Biochemist: The site on this STAS/SEC14 domain-containing protein from Cytophagales is helical, with nonpolar side chains lying among lysines and small polar residues. How does a nanobody cover the greasy parts while accommodating their polar neighbours?

The target sequence is: MMPFYESPDKSITSFINNKEEYIIIKMEGDINDEEYKEVFMLLLDREKTQGYTKVLFNQENVGNVSSKSRAWLVLKFIPMLQKQLGTNFEVAVVKSSTTFQRITAQVLLKSIMAINNKFRIGYFEDRNTAKEWLASKKK

The starting nanobody is: EVQLVESGGGLVQPGRSLTLSCAASGFTSGAAFVGWYRQAPGKQRELVAAILEDETRYADSVKGRFTISRDNAKNSIYLQMNSLRPEDTALYYCAAIFSDEPRLYWGQGTQVTVSS

This is the structural model for those sequences.
Amino acid sequence: MMPFYESPDKSITSFINNKEEYIIIKMEGDINDEEYKEVFMLLLDREKTQGYTKVLFNQENVGNVSSKSRAWLVLKFIPMLQKQLGTNFEVAVVKSSTTFQRITAQVLLKSIMAINNKFRIGYFEDRNTAKEWLASKKK
Amino acid sequence: EVQLVESGGGLVQPGRSLTLSCAASGFTSGAAFVGWYRQAPGKQRELVAAILEDETRYADSVKGRFTISRDNAKNSIYLQMNSLRPEDTALYYCAAIFSDEPRLYWGQGTQVTVSS
């Protein structure tokens, strides 16, 4: 796998799987607002993403993500992504280990769908199921 | 049971102002997402303005003219509409997602008609 992004404290690590043509983003522990924005903004760079439109978002061990970061994602980033690259994306989200983070993530996902219902988002118990779902989608 | 009830719609002349209100009831947590949508005849429903946490977003066609706000103490959501145009004529809906429930709730809508 090829490196895509890594935050200084390694709370965000991201790789490209060229064989299966998807991008993996893993978040662990508390997430800095600037690094949160940086990794998502990189998804807009078609050269760095190699044009891939499948994303595996692993939040199994995520801690705090600020309300500012979550609101930025929904109200600023998602519209920007749609405008620049359209809505042909499949995003598999691996469920968090805590009840609080699971509810927060589901509210976030519903908020995304409230402003744009054309993204294809799946929510999964584990990485293997998420990978199988992404593999079932066309390139 | 969660209910959202819009009020404040009506017939107004171009250039005038109107305030829409949305009263929320039947929930135990604050709203995470609140939004105003509109649907004009023959068009798809579109987002007009939204608040998520401390951030706002407006449709380009209403920026500078419309302001979304909320009063959590009154469980109310507002849309201040200034400099109204005939193009703003639509059925306006409020919508919300509450912090402890990942479900989108809708009101029944209130009609705004901008005409001479």
């Amino acid at each position: 796998m090829m490196p895509f992004y890594e935050s200084p404290d390694k709370s965000i690590t991201s790789f490209i799987n060229n064989k299966e043509e998807y991008i993996i983003i893993k978040m662990e522990g508390d997430i800095n607002d600037e690094e949160y924005k940086e990794v998502f903004m990189l998804l807009l760079d078609r050269e760095k993403t190699q044009g891939y439109t499948k994303v595996l978002f692993n939040q199994e061990n995520v801690g705090n993500v600020s309300s500012k970061s979550r609101a930025w994602l929904v109200l600023k980033f998602i519209p920007m992504l749609q405008k620049q690259l359209g809505t042909n994306f499949e995003v598999a989200v691996v469920k968090s280990s805590t009840t609080f983070q699971r509810i927060t993530a589901q509210v976030l996902l519903k908020s995304i769908m409230a402003i744009n219902n054309k993204f294809r988002i799946g929510y999964f118990e584990d990485r293997n199921t998420a990978k199988e779902w992404l593999a079932s989608k066309k390139k | 049971e969660v209910q959202l009830v819009e009020s404040g719609g009506g017939l107004v002349q171009p250039g005038r102002s109107l305030t829409l209100s949305c009263a929320a009831s039947g929930f135990t947590s604050g709203a995470a997402f609140v939004g105003w949508y509109r649907q004009a005849p023959g068009k798809q429903r579109e987002l007009v303005a939204a608040i998520l946490e401390d951030e706002t977003r407006y449709a380009d066609s209403v920026k500078g003219r419309f302001t979304i706000s909320r009063d959590n103490a009154k469980n109310s959501i507002y849309l201040q509409m200034n400099s109204l145009r005939p193009e703003d004529t639509a059925l306006y809906y409020c919508a919300a997602i509450f912090s402890d429930e990942p479900r989108l709730y809708w009101g029944q809508g209130t009609q705004v008609t901008v005409s001479s």

Structural biologist: The structures and binding effects, however believable, are all computed rather than measured. Numbering runs sequentially along each chain, without an antibody scheme, and every substitution is in the binder.

Biochemist: With the starting design as the reference, what do F33S and I51D do?

Structural biologist: Predicted binding is greatly reduced. In the reference, F33 in CDR1 rests against target S111, A114 and I115, while I51 in CDR2 grazes target L75. The variant has no reliable pose. Losing the aromatic ring or putting a charge near leucine could each be responsible.

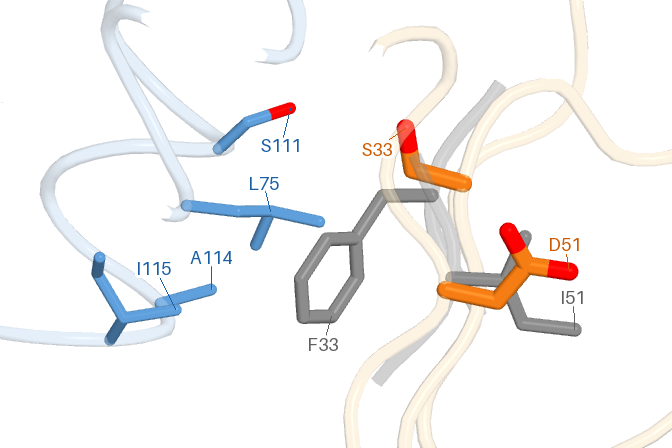
F33S and I51D on the reference pose near target L75, S111, A114 and I115, with old side chains gray, new ones orange and target residues blue. Dashes in these pictures mark polar contacts in a single prediction; a bond that most other predictions lack is treated as absent in the text.

Biochemist: What about E55I with R57Y, both in CDR2?

Structural biologist: They reduce predicted binding. I55 extends the glutamate's contact with target A71 to L75 and K76, and binder D60 gains a salt bridge to target K83. Y57 still lies against target L75 and P79, but loses arginine's hydrogen bond to the L75 backbone, which may outweigh those gains.

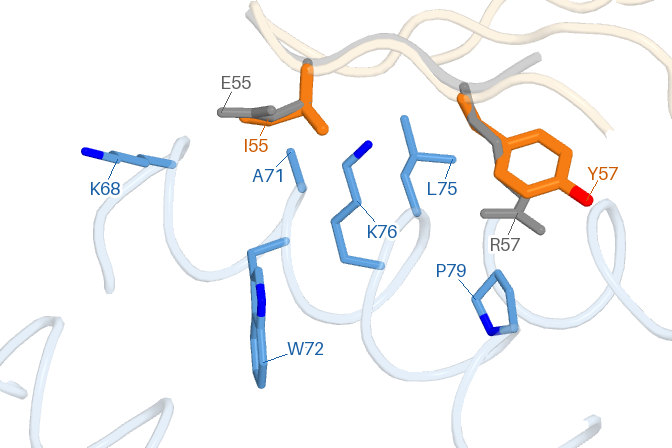
E55I and R57Y beside target K68, A71, W72, L75, K76 and P79.

Biochemist: How does the trial of L52V and D100R fare?

Structural biologist: Predicted binding is greatly improved, and this becomes the reference. V52 in CDR2 keeps target A71 and L75 but gives up V74. Position 100 in CDR3 only brushes target I103 before and after, and binder T56 loses its backbone hydrogen bond to target K76. These contacts don't explain the gain, and neither substitution can take the credit alone.

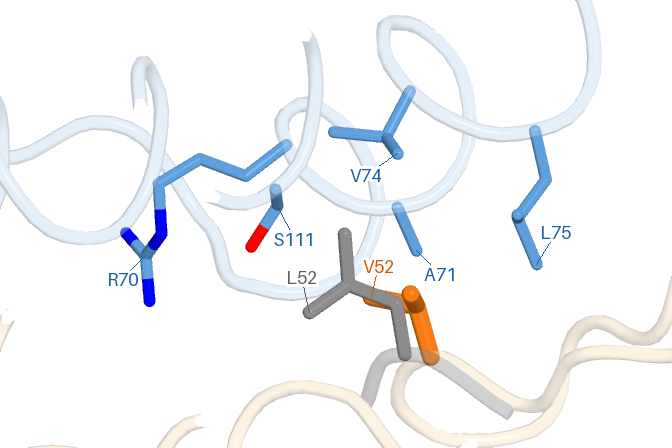
L52V among target R70, A71, V74, L75 and S111.

Biochemist: From there, what follows from E55R and F98S?

Structural biologist: A large reduction in predicted binding. Binder E55 touches target A71 and L75 and forms a salt bridge with K76, while F98 in CDR3 skims target V107. Neither replacement holds a lasting contact, and the pose changes. Reversing the charge beside a lysine plausibly turns attraction into repulsion.

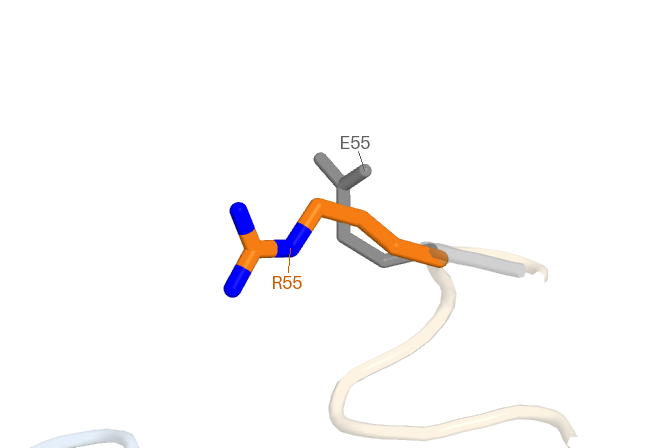
E55R, with the reference binder laid onto the variant's pose.

Biochemist: And V52F with R57I?

Structural biologist: Predicted binding is sharply reduced. F52 reaches beyond target A71 and L75 to R70, V74, L108 and S111, whereas I57 keeps target L75 but loses P79. Binder E53 gains a salt bridge to target R70 as binder E55 loses its own to K76. The ring may crowd the loop, or the arginine may be missed.

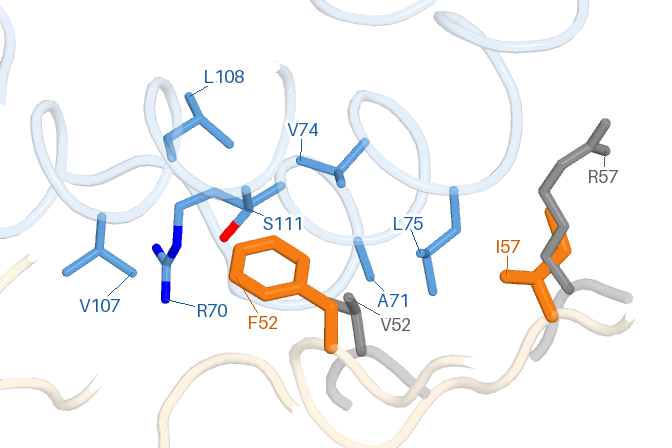
V52F and R57I with target R70, A71, V74, L75, L108 and S111.

Biochemist: What does E101V do alone?

Structural biologist: It leaves predicted binding essentially unchanged, so the reference stays. This CDR3 glutamate has no stable partner on the target, and valine only just reaches target V107. The position seems peripheral.

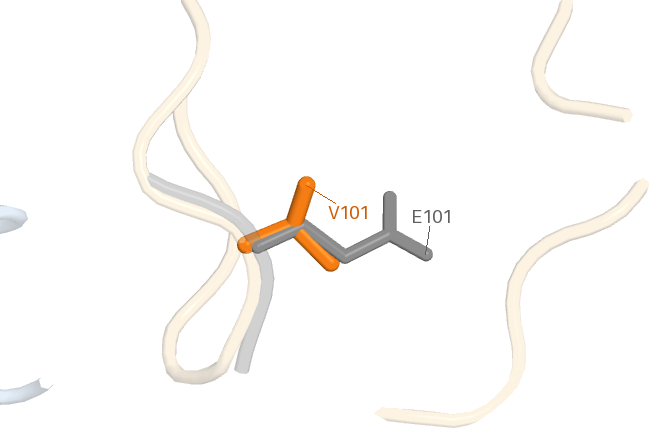
E101V in the binder.

Biochemist: And I97G?

Structural biologist: Predicted binding is greatly reduced. I97 in CDR3 sits against target K110 and S111, and with glycine the binder cannot be placed confidently. This single substitution shows that the position matters, probably because isoleucine supplies nonpolar bulk and restrains the loop, while glycine does neither.

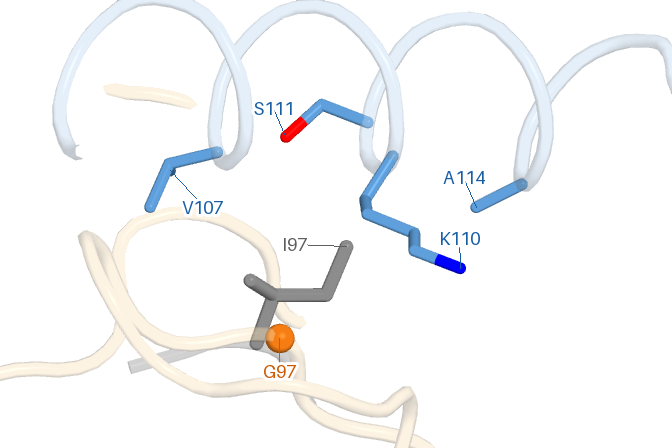
I97G on the reference pose, near target V107, K110, S111 and A114.

Biochemist: How does R100H compare?

Structural biologist: Predicted binding is about the same, and the reference keeps R100. Both side chains make only glancing contact with target I103, so arginine's length and full positive charge appear dispensable here.

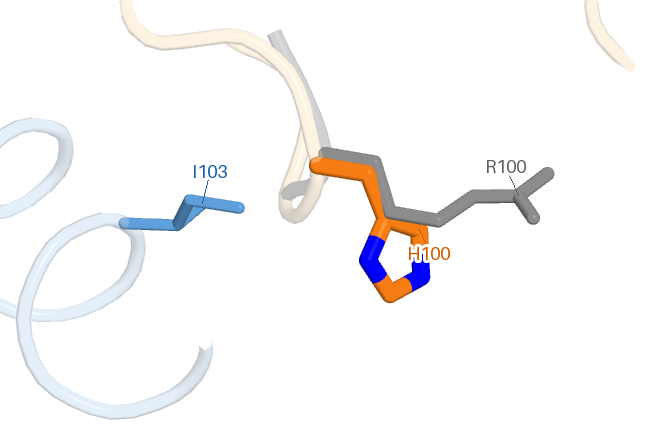
R100H beside target I103.

Biochemist: What happens with T56L and P102D?

Structural biologist: The pair reduces predicted binding. Binder T56 lightly touches target L75 and K76, but L56 finds no steady partner. P102 in CDR3 lies on target Q106 and V107. In the variant's altered pose, D102 instead meets target F15, makes a backbone hydrogen bond with K26 and forms salt bridges with R127 and K131. A carboxylate may be ill suited to proline's original patch.

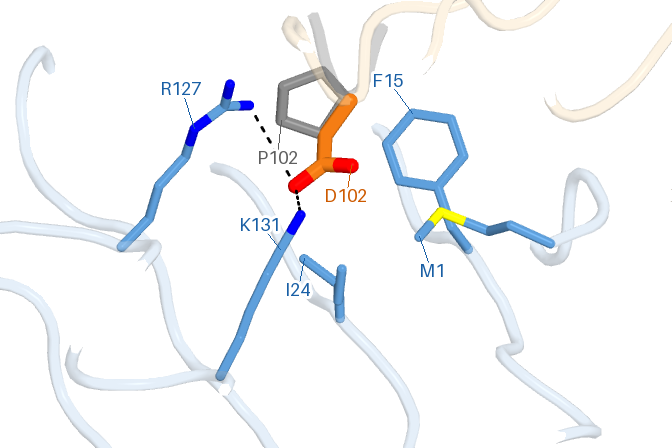
P102D near target M1, F15, I24, R127 and K131, with the reference binder laid onto the variant's pose.

Biochemist: What about P102F and L104Y in CDR3?

Structural biologist: Predicted binding is much reduced. The reference sets P102 against target Q106 and V107, and L104 against target A114, but the variant has no trustworthy pose. One or both rings may be too bulky there.

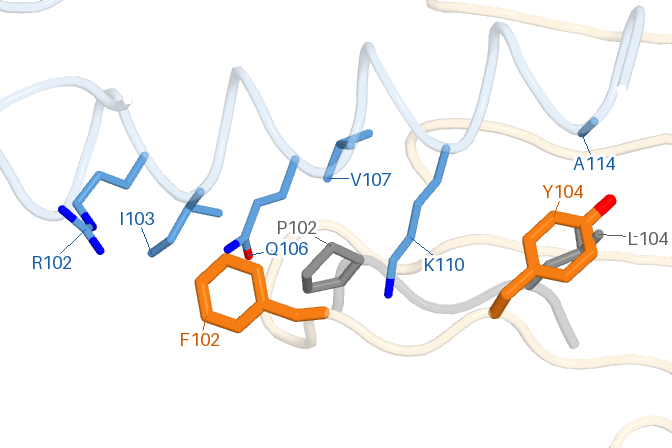
P102F and L104Y with target R102, I103, Q106, V107, K110 and A114.

Biochemist: And F33N together with I97L?

Structural biologist: That trial greatly reduces predicted binding. F33 and I97 cover adjoining target residues, K110, S111, A114 and I115, and no dependable pose emerges without them. Asparagine is smaller and more polar than phenylalanine, and leucine branches differently from isoleucine, so either could spoil the fit.

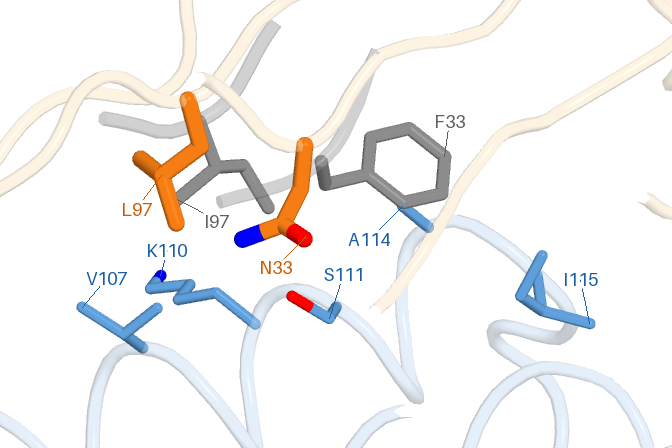
F33N and I97L on the reference pose, beside target V107, K110, S111, A114 and I115.

Biochemist: What comes of R100S with L104V?

Structural biologist: Predicted binding is reduced. S100 grazes target I103 just as arginine does, but V104 loses leucine's contact with target A114. Valine's shorter reach is a likely cause, though the trial doesn't isolate it.

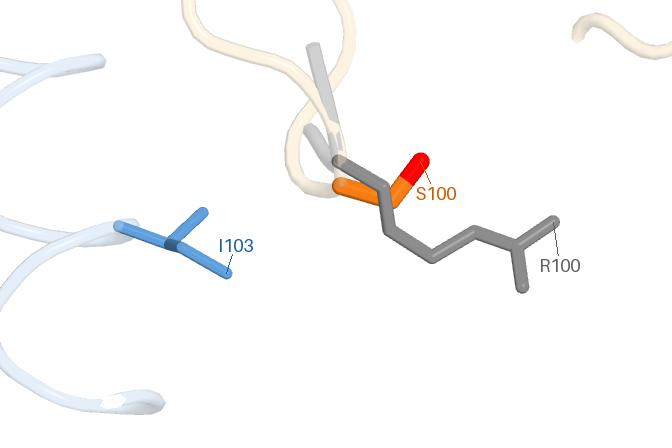
R100S next to target I103.

Biochemist: How about F33R and V52I?

Structural biologist: They strongly reduce predicted binding. The reference has F33 on target S111, A114 and I115, and V52 on target A71 and L75, whereas the variant's placement is uncertain. Isoleucine adds just one carbon, so I suspect the charge introduced at the largely nonpolar patch under position 33.

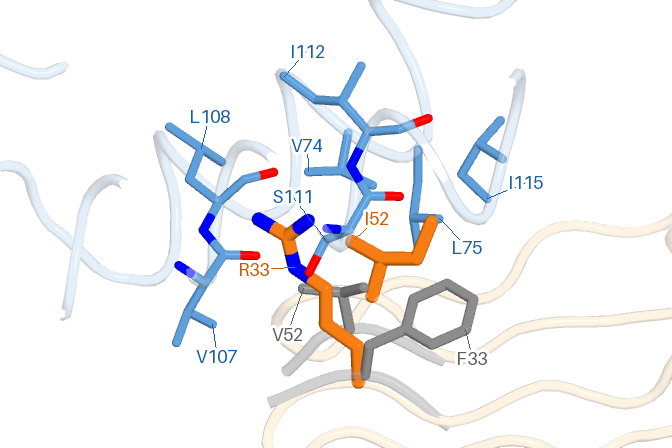
F33R and V52I on the reference pose, with target V74, L75, S111 and I115 among the residues drawn.

Biochemist: What do V34A and E55Y give?

Structural biologist: Improved predicted binding, and both carry into the reference. Y55 keeps target A71 and L75, adds W72, and trades the K76 salt bridge for packing against that lysine. Binder R57 loses contact with target L75. A broad ring plausibly suits tryptophan and lysine's hydrocarbon stem. Position 34 in CDR1 has no steady contact either way, but could contribute indirectly.

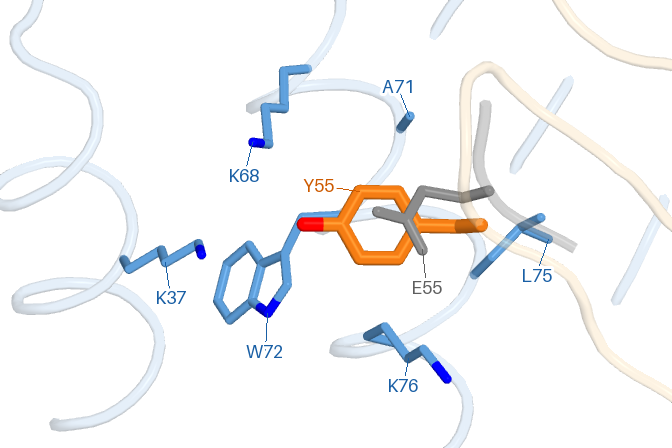
E55Y among target K37, K68, A71, W72, L75 and K76.

Biochemist: And V52M?

Structural biologist: Predicted binding is improved, making this the reference. Methionine retains target A71 and L75 and adds V74 and S111. Binder R100 also settles against target I103 and hydrogen bonds to T104. A flexible, unbranched chain may fill the space between the helices more comfortably than a rigid ring.

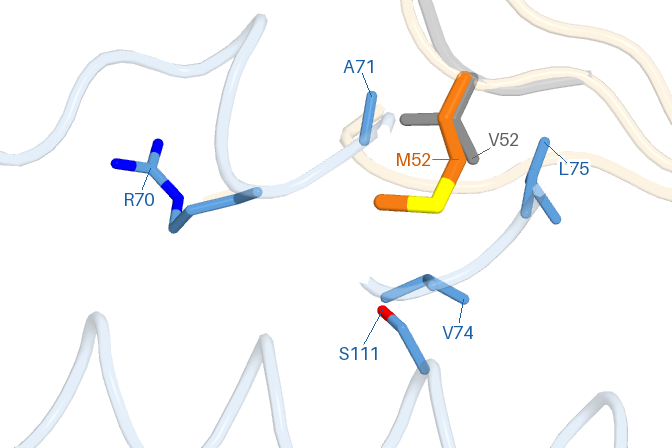
V52M among target R70, A71, V74, L75 and S111.

Biochemist: Which design ranks highest overall?

Structural biologist: The one carrying V34A, L52M, E55Y and D100R relative to the start. Its predicted binding is greatly improved over that design, and its interface is modelled with confidence.

Its sequence is: EVQLVESGGGLVQPGRSLTLSCAASGFTSGAAFAGWYRQAPGKQRELVAAIMEDYTRYADSVKGRFTISRDNAKNSIYLQMNSLRPEDTALYYCAAIFSREPRLYWGQGTQVTVSS

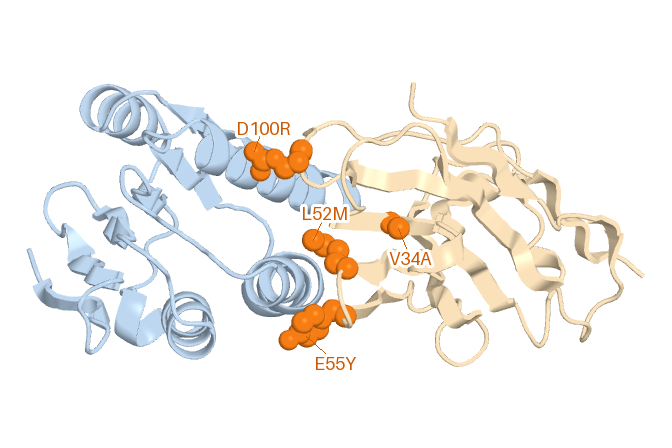
The final complex, with the target pale blue, the binder pale orange and side chains that differ from the start as orange spheres.

Biochemist: So what does this target want from a binder?

Structural biologist: The predictions favor well-fitted nonpolar side chains with polar contacts around them. In CDR2, that means flexible M52 over target A71, V74 and L75, aromatic Y55 against target W72 and K76, and R57 retained beside target P79. Size alone doesn't settle position 52, since valine also appears in an improved design.

Along the target stretch from Q106 to I115, they favor the binder's aromatic F33, branched I97 and compact P102, supported by framework Y37 and L47. Binder position 100 accepts arginine or histidine, and 101 glutamate or valine. Keeping L104 looks prudent, although it is not among the final contacts.

They disfavor glycine at 97 most directly. With the caution that paired substitutions require, they also argue against polar or charged residues at 33, arginine at 55, phenylalanine at 52, and aspartate or phenylalanine at 102.